# Shaping a minibinder for an ArsR-type helix-turn-helix protein

The target is a bacterial HTH ArsR-type domain-containing protein: MRLKHFNVSFGEQVFKALGDESRIRILNLLQKNKEMCISDIEQVLDFTQTKTSRHLIYLKNSGLVSFRRVDNWVYYFLRDETADLLNQVFNYLEKDDVLIKDQNTYLVLYSNRELAVNKLHNRKWVAAP

The starting design is an 88-residue minibinder: NLLSEKLKKAAVKLLEFYQGEHNLSPDTAVDILIELAFEDDAPDDAKEMKDWLASIFEVDDADEETKKALDDALDDIAKALAKLKKKR

Here is the predicted structure of the unmutated complex.
């Protein structure tokens, strides 16, 4: 069971973070795909490394995302505390063409990469939490 | 342009500690920090900026050895960013 309640101060931080189109696009991808490394987010959204890193740092400090390190790789994922809220947000946005295109781009790019990685080995990246 | 290179090294050190990104160019590292410093929530004062950066990049949660290793980098970055904000 995820976060059911949070205070006004945390709520303000969450809603401020949601007040940006680029951050909404990042959050949508993380909501649908569980976790992504920063380079995948850059590639899918066609963001620069600076833009992607700035928004991810912002989202981390707002309490919406976290990350874990595996060797030299960083994988971002949604925190459980706000997962129910974000699910509702993206239900309201489910027909948005930009968000649909973002997910379709991910599926094209990630499917080809995941197939190649799975055939080579599981050694490099330990994706399991 | 030794001072600029010192800031670039400090920025890379801090962001590699935080994110583990080893392909981060020094210019990109500085740009990330500049964009963060101009967020609405960012402080203007150098001391507050240093504390704020330490909190954002979770340096305060690290062991004492890591805190000591990053302290000069944090101080250099905070002073540069505070000075940059004063020019605006």
């Amino acid at each position: 069971m995820r976060l059911k309640h949070f205070n006004v101060s945390f709520g303000e931080q969450v809603f401020k973070a949601l007040g940006d189109e680029s951050r909404i696009r990042i959050l949508n991808l993380l909501q649908k795909n569980k976790e992504m490394c920063i380079s995948d987010i850059e590639q899918v959204l066609d963001f620069t490394q600076t833009k992607t890193s700035r928004h991810l740092i912002y989202l981390k400090n707002s309490g919406l995302v976290s990350f874990r390190r595996v060797d030299n790789w960083v994988y971002y994922f949604l925190r459980d505390e706000t997962a129910d809220l974000l699910n509702q947000v993206f239900n309201y946005l489910e027909k948005d063409d930009v968000l649909i295109k973002d997910q379709n781009t991910y599926l094209v790019l990630y499917s080809n990469r995941e197939l190649a990685v799975n055939k080579l080995h599981n050694r490099k990246w330990v994706a399991a939490p | 342009n030794l001072l600029s290179e010192k800031l670039k090294k400090a920025a890379v050190k801090l962001l590699e500690f935080y994110q583990g990104e080893h392909n981060l160019s020094p210019d990109t590292a500085v740009d990330i920090l500049i964009e963060l410093a101009f967020e609405d929530d960012a402080p203007d004062d150098a001391k507050e900026m240093k504390d704020w950066l330490a909190s954002i990049f979770e340096v305060d949660d690290a062991d004492e050895e890591t805190k000591k290793a990053l302290d000069d980098a944090l101080d250099d970055i905070a002073k540069a960013l505070a000075k940059l904000k004063k020019k605006r």

The site centres on a target helix that presents polar Q49, T50 and S53, hydrophobic I57, aromatic Y58, and positively charged R54 and K60. Beside it lie strands carrying the target's F67, R69 and Y76. The binder's first helix meets those strands, while its second and third helices and nearby loops face the target helix.

All the structures and outcomes here are model predictions, and none has been tested in an experiment. Each variant is built from, and compared with, the best design so far, called the template. Edits always refer to binder residues.

## Along the target helix

Is I32V with E35D an upgrade over the starting design? No, it's a predicted downgrade. In the binder's second helix, I32 rests against target T50 and S53, and E35 forms a salt bridge with target R54. Each edit removes one carbon, and the variant can no longer be placed reliably on the target. Lost reach may be the cause, but the pair doesn't reveal which edit matters.

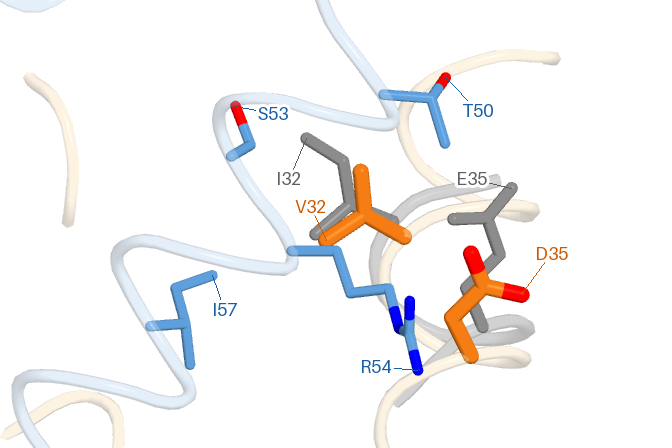
I32V and E35D near target T50, S53, R54 and I57, with old side chains gray, new ones orange and target residues blue. The close-ups each come from a single predicted structure, whose polar contacts are dashed; the discussion ignores those that don't recur across predictions.

If E39Q and S55D were made, would binding suffer? Yes, it is predicted to. The binder's loop residue E39 pairs with target R54 and lies against target Y58, while S55, in the third helix, has no steady partner. Glutamine keeps glutamate's shape without its charge, and aspartate adds a charge elsewhere. No dependable binding arrangement emerges, and either change could be responsible.

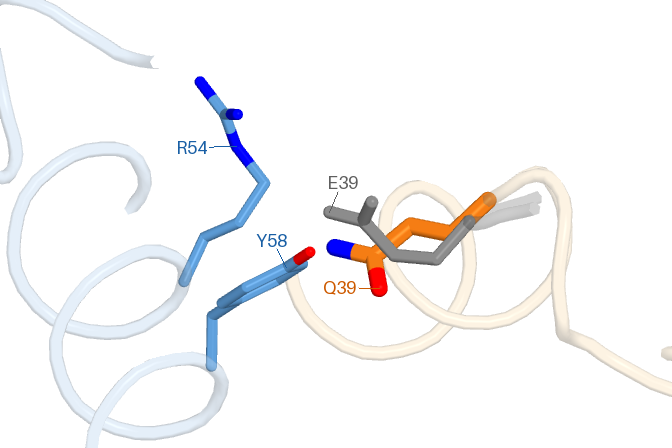
E39Q beside target R54 and Y58.

What do F17W and E39L do to binding? They impair it in the model. F17, in the binder's first helix, hydrogen bonds to target R69 through the backbone, a contact that a larger ring has no obvious way to improve. Leucine at 39 cannot form the salt bridge to target R54. That is a plausible cost, though the variant's position is too uncertain to check.

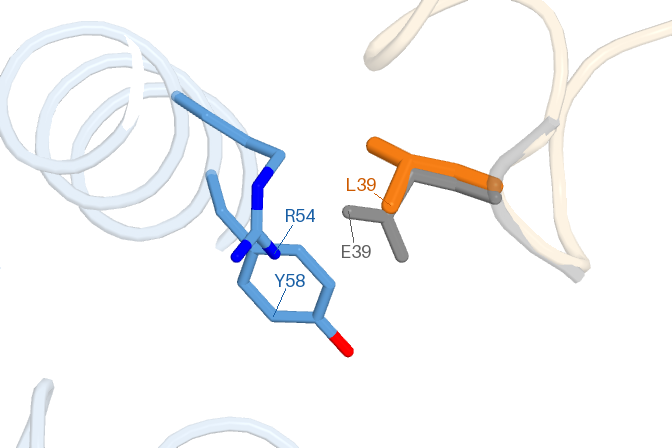
E39L with target R54 and Y58.

If T28V and L36A were the only differences from the template, would binding stay the same? No, it is expected to decrease. Both sit in the second helix, where T28 touches target Q49 and T50, and L36 meets target I57. Valine removes a hydroxyl next to polar neighbours, and alanine strips away most of a hydrophobic side chain. Either loss might explain why the model finds no convincing fit.

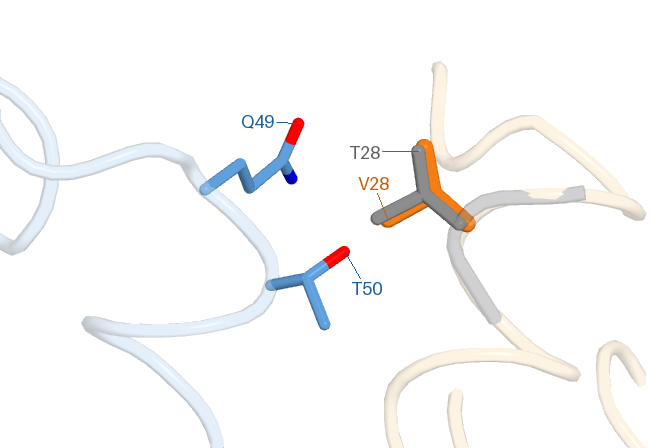
T28V next to target Q49 and T50.

So if we introduce E58Y, does binding go down? No, the prediction holds about steady. The binder's loop residue E58 gives up its salt bridge to target K60, and the tyrosine finds no lasting contact. Elsewhere, binder D41 gains a salt bridge to target K16, binder E21 comes near the like-charged target E42, and binder E35 replaces T28 against target T50. These changes may roughly cancel. The starting design remains the template.

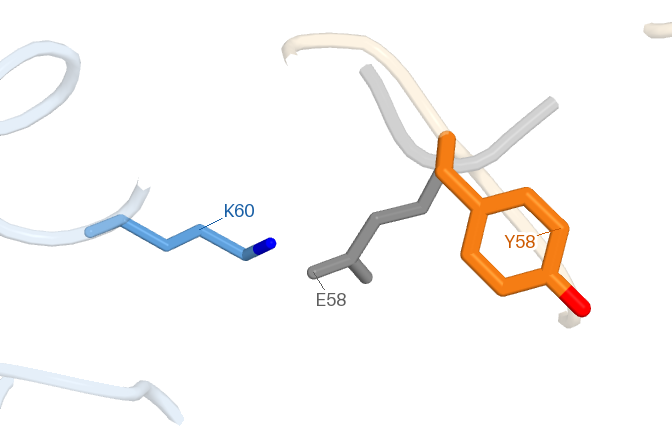
E58Y beside target K60.

Is S55K with I56M an upgrade over the template? Yes, it's a predicted upgrade. In the third helix, I56 touches only target N61, whereas the longer, more flexible methionine also reaches target I57. K55 just grazes target N61, where serine made no steady contact. The added hydrophobic packing is an appealing explanation, but the credit belongs to the pair. Both edits enter the template.

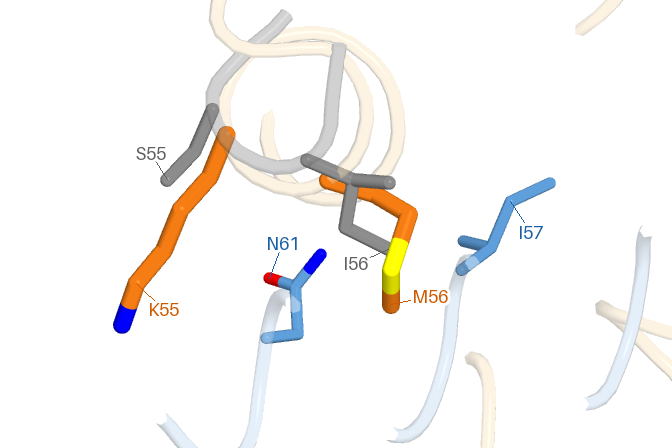
S55K and I56M with target I57 and N61.

If I32K were made, would binding suffer? Yes, predicted binding suffers badly. The isoleucine that sits against target T50 and S53 becomes a long, positively charged side chain, and the binder loses any well-defined placement. Lysine is probably hard to accommodate in this close-packed spot, especially with the target's positive R54 nearby.

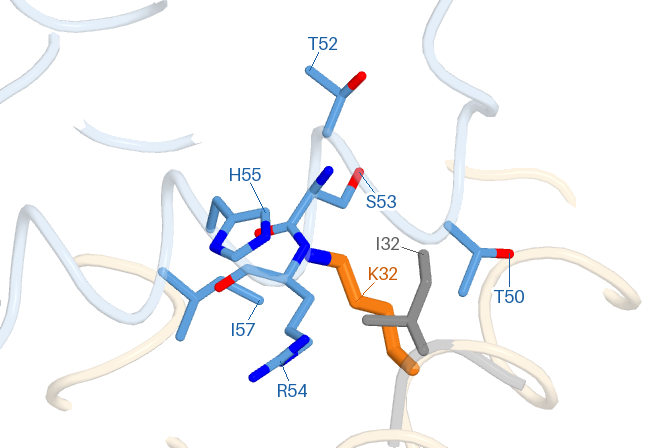
I32K, laid onto the earlier design's pose, among target T50, S53, R54 and I57.

## Between the helix and the strands

What does Y18L do to binding? It weakens it, according to the model. In the current template, this first-helix tyrosine lies against target K60 and F67, spanning helix and strand. Leucine is hydrophobic too, but shorter and branched, and may fit that surface less well than a flat ring. With no trustworthy structure for the variant, the cause stays open.

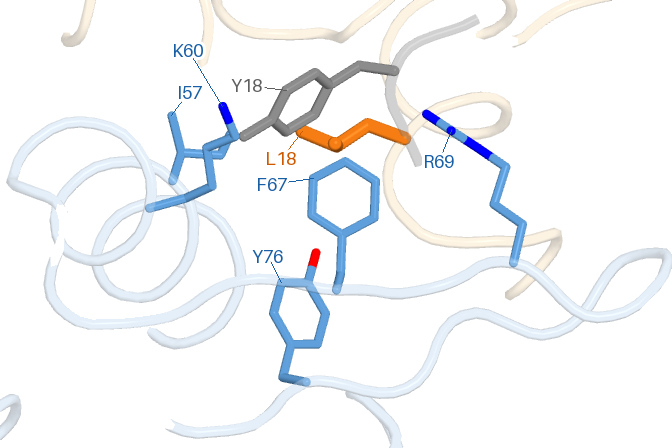
Y18L near target I57, K60, F67, R69 and Y76.

If F57W were the only change, would binding remain the same? No, computed binding decreases. The binder's F57, in the third helix, packs against target I57, but the bulkier tryptophan holds no steady contact. Binder Y18 also loses target F67, and binder E58 loses its salt bridge to target K60. New contacts from binder Q19, E21 and H22, to target I57, S53 and N72 respectively, apparently don't make up the difference.

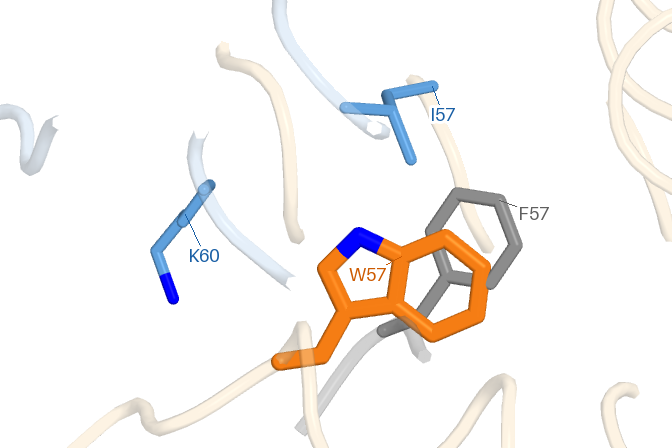
F57W with target I57 and K60.

So if we introduce Y18A and H22P, does binding go down? Yes, it drops sharply in the prediction. Alanine removes the ring that meets target K60 and F67. The binder's H22 has no regular target partner, but proline restricts the backbone and could reshape its loop. The model cannot settle on a complex, and the two effects can't be separated.

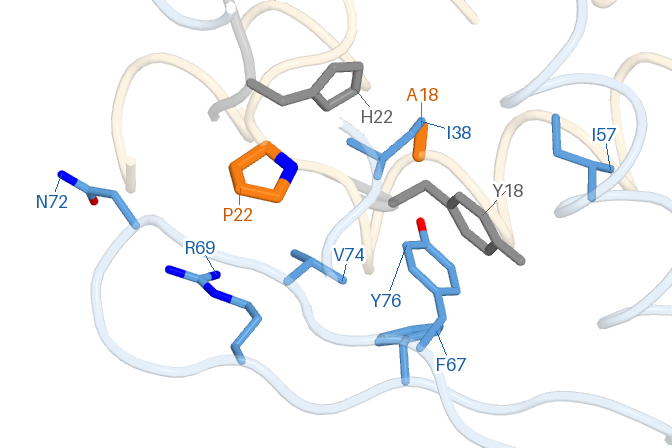
Y18A and H22P amid target I38, I57, F67, R69, N72, V74 and Y76.

## Around the target's R54

Is E39W an upgrade for binding? No, it's modelled as a downgrade. In this template, binder E39 lies against target R54 without a steady salt bridge. Tryptophan can in principle stack on arginine, yet no reliable docking results here. A flexible acid seems to suit this positive patch better than a large neutral ring.

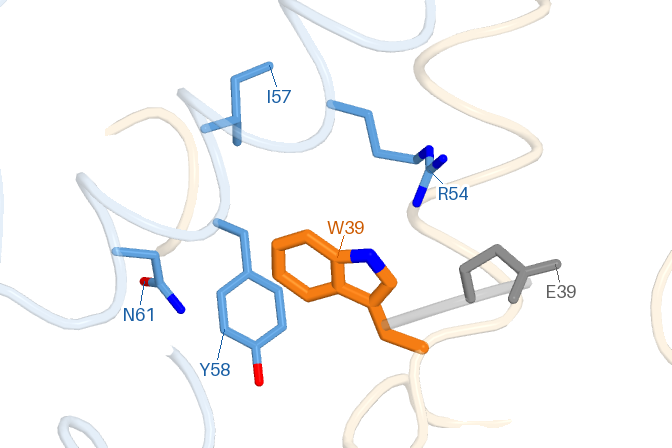
E39W near target R54, I57, Y58 and N61.

If I32V were made on its own, would binding suffer? No, predicted binding actually improves. Valine keeps the contacts with target T50 and S53 while the binder shifts position. Binder E39 now forms salt bridges with target R23 and R54, and binder D41 hydrogen bonds to target Y58, although binder Y18 leaves target F67. The smaller side chain may let the acidic loop settle against the target.

I32V joins the template. The result also casts suspicion on E35D in the earlier pairing, though that variant had a different template.

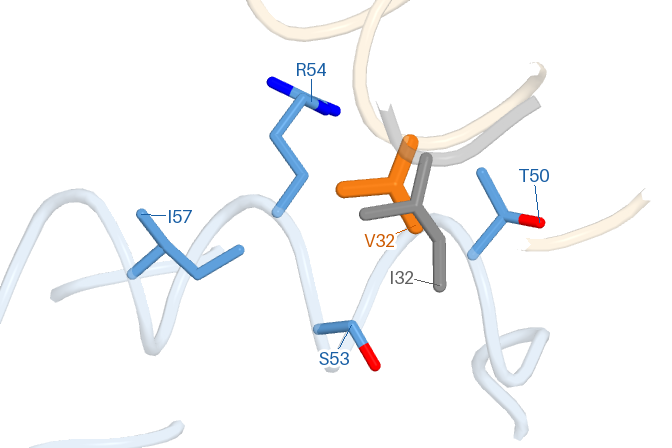
I32V with target T50, S53, R54 and I57.

## The binder's first helix and loops

What do Y18S and Q19L do to binding? They enhance it in the model. Binder Y18, by now resting on target I57, becomes a serine that only brushes target I57, K60 and F67. Binder Q19 touches target F67 and makes a backbone hydrogen bond to target R69. Leucine instead nestles against target S53, L56 and I57, with a backbone hydrogen bond to target Y76.

Binder G20 takes over the bond to target R69, while binder E21 and V32 reach target I38 and R54 respectively. A small residue at 18 may make room for leucine to cover the hydrophobic patch, but neither edit is tested alone. Both are carried forward.

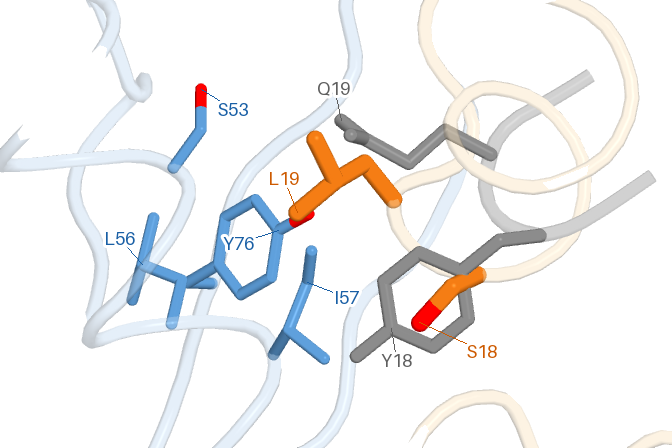
Y18S and Q19L near target S53, L56, I57 and Y76, with the old binder laid onto the new pose.

With E21Q and E39D as the only differences, would binding stay the same? No, it is predicted to fall. Binder residue 21 trades target I38 for packing against target V74 and a hydrogen bond to target Y76. The shorter acid at 39 keeps target R54 but loses target R23 and Y58. Also gone are binder E35's salt bridge, D41's packing against target Y58, and K55's hydrogen bond to target Q13. This suggests that reach matters alongside charge at 39, although E21Q may contribute.

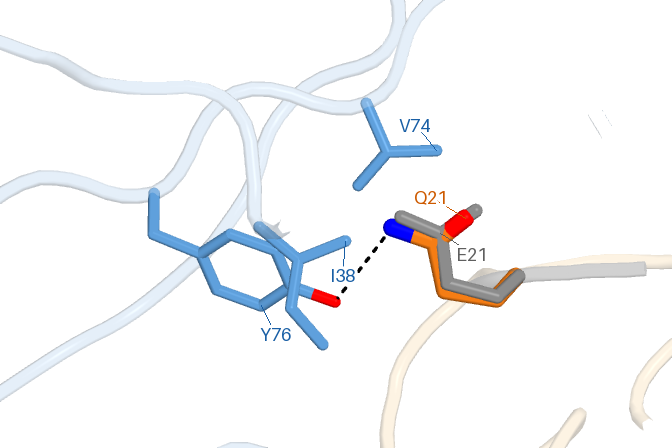
E21Q with target I38, V74 and Y76.

## The two ends of the target helix

So if we introduce K55T, does binding go down? Yes, modelled binding drops. Binder K55 now hydrogen bonds to target Q13 and N61, with a backbone bond to N61 as well. Threonine makes only glancing contact with N61 and is probably too short to reach Q13. Binder E21 gains a contact with target V74, which seems insufficient compensation.

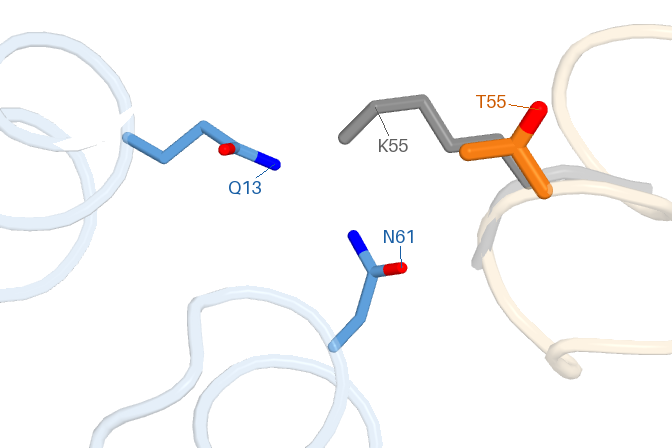
K55T beside target Q13 and N61.

Is L24Y an upgrade over the template? Yes, the model favors it. This loop leucine touches target Q49. Tyrosine keeps that contact, extends to target S53 and hydrogen bonds with it, so a ring with a polar tip appears well suited to this polar surface. Next door, binder N23 gains backbone and side-chain hydrogen bonds to target Q49, and binder E21 picks up target V74. L24Y goes into the template.

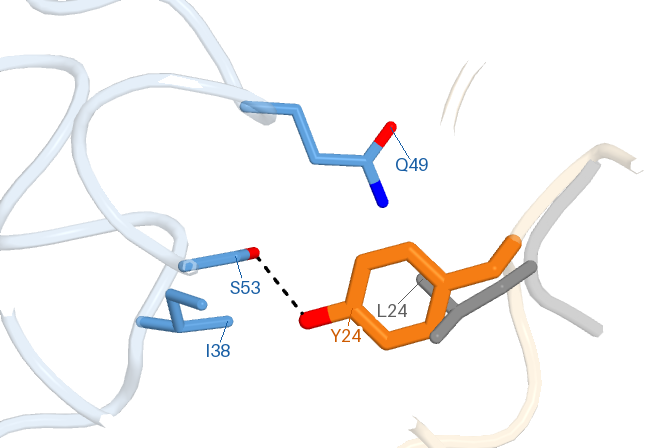
L24Y near target I38, Q49 and S53.

If K55D and M56I were made, would binding suffer? Yes, the predicted loss is large. Aspartate loses lysine's hydrogen bond to target Q13 and makes only a backbone bond to target N61. Methionine spans target I57, Y58 and N61, whereas isoleucine reaches just N61. Both substitutes are shorter, which may be the shared problem. New hydrogen bonds from binder S18 to target K60 and binder H22 to target R69 don't rescue the variant.

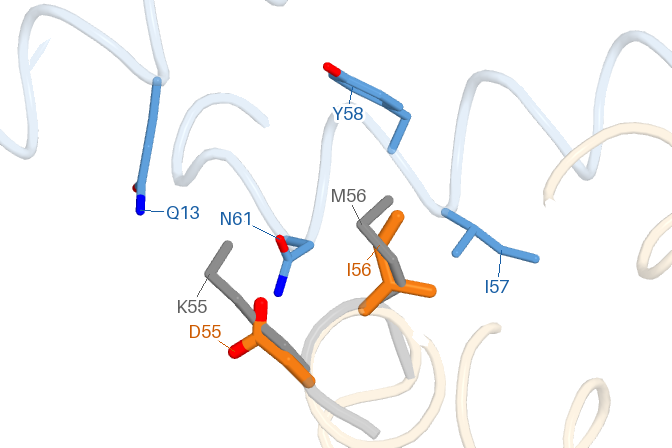
K55D and M56I with target Q13, I57, Y58 and N61.

## The second helix and the acidic loop

What does V32H do to binding? It severely impairs it in the prediction. Binder V32 fits against target T50 and R54, and with histidine there the model finds no credible arrangement. As with lysine, a larger and more polar side chain seems poorly matched to a place where the two helices come close.

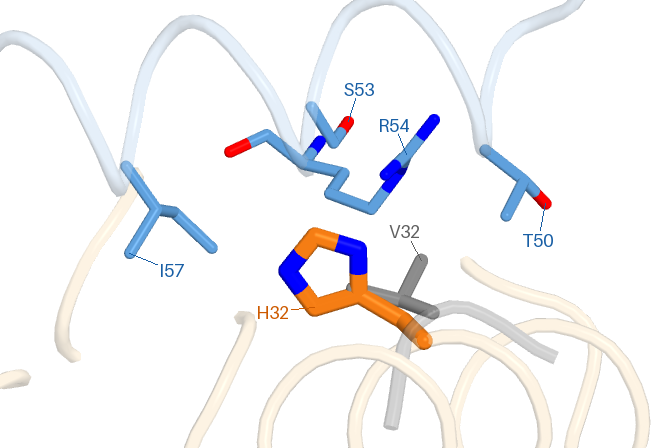
V32H among target T50, S53, R54 and I57.

If E39N and D41L were the only changes, would binding remain the same? No, it is expected to decrease steeply. Binder E39 bridges target R23 and R54 and touches target Y58, which binder D41 both packs against and hydrogen bonds to. The edits remove both negative charges, and leucine's side chain cannot hydrogen bond. Losing that network is a likely cause, though the variant's placement is too doubtful to confirm it.

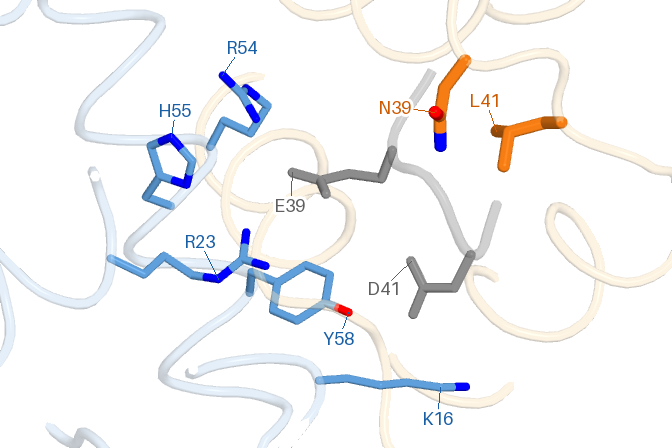
E39N and D41L, laid onto the earlier design's pose, near target K16, R23, R54, H55 and Y58.

## The interface as a whole

The best design carries Y18S, Q19L, L24Y, I32V, S55K and I56M, and is predicted to bind far better than the start: NLLSEKLKKAAVKLLEFSLGEHNYSPDTAVDVLIELAFEDDAPDDAKEMKDWLAKMFEVDDADEETKKALDDALDDIAKALAKLKKKR

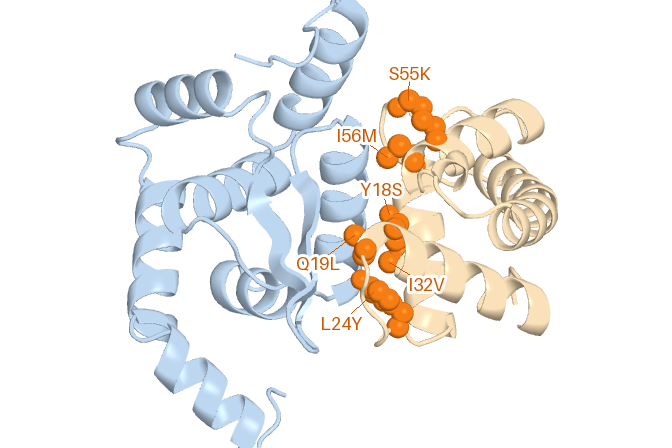
The final complex, with the target pale blue, the binder pale orange and side chains that differ from the start as orange spheres.

The predictions favor hydrophobic cover for target I57, supplied by binder L19, L36, M56 and F57, with L19 accompanied by a small serine at 18. They favor a compact, nonpolar valine at 32, against target T50 and R54.

Around that core, they favor polar side chains with enough reach: glutamates at 35 and 39 for the target's arginines, aspartate at 41 for target Y58, tyrosine at 24 for target Q49 and S53, and lysine at 55 for target Q13. The evidence is most direct at binder positions 24, 32, 39, 55 and 57, where single edits change the outcome. The salt bridge from binder E58 looks dispensable, at least in the starting design.

The predictions argue against lysine or histidine at 32, tryptophan at 39 or 57, and threonine at 55. Paired edits also warn against neutralizing or shortening the acids facing target R54. Extra bulk appears useful where it finds a matching partner, as at 24, while at 32 the model prefers one carbon less.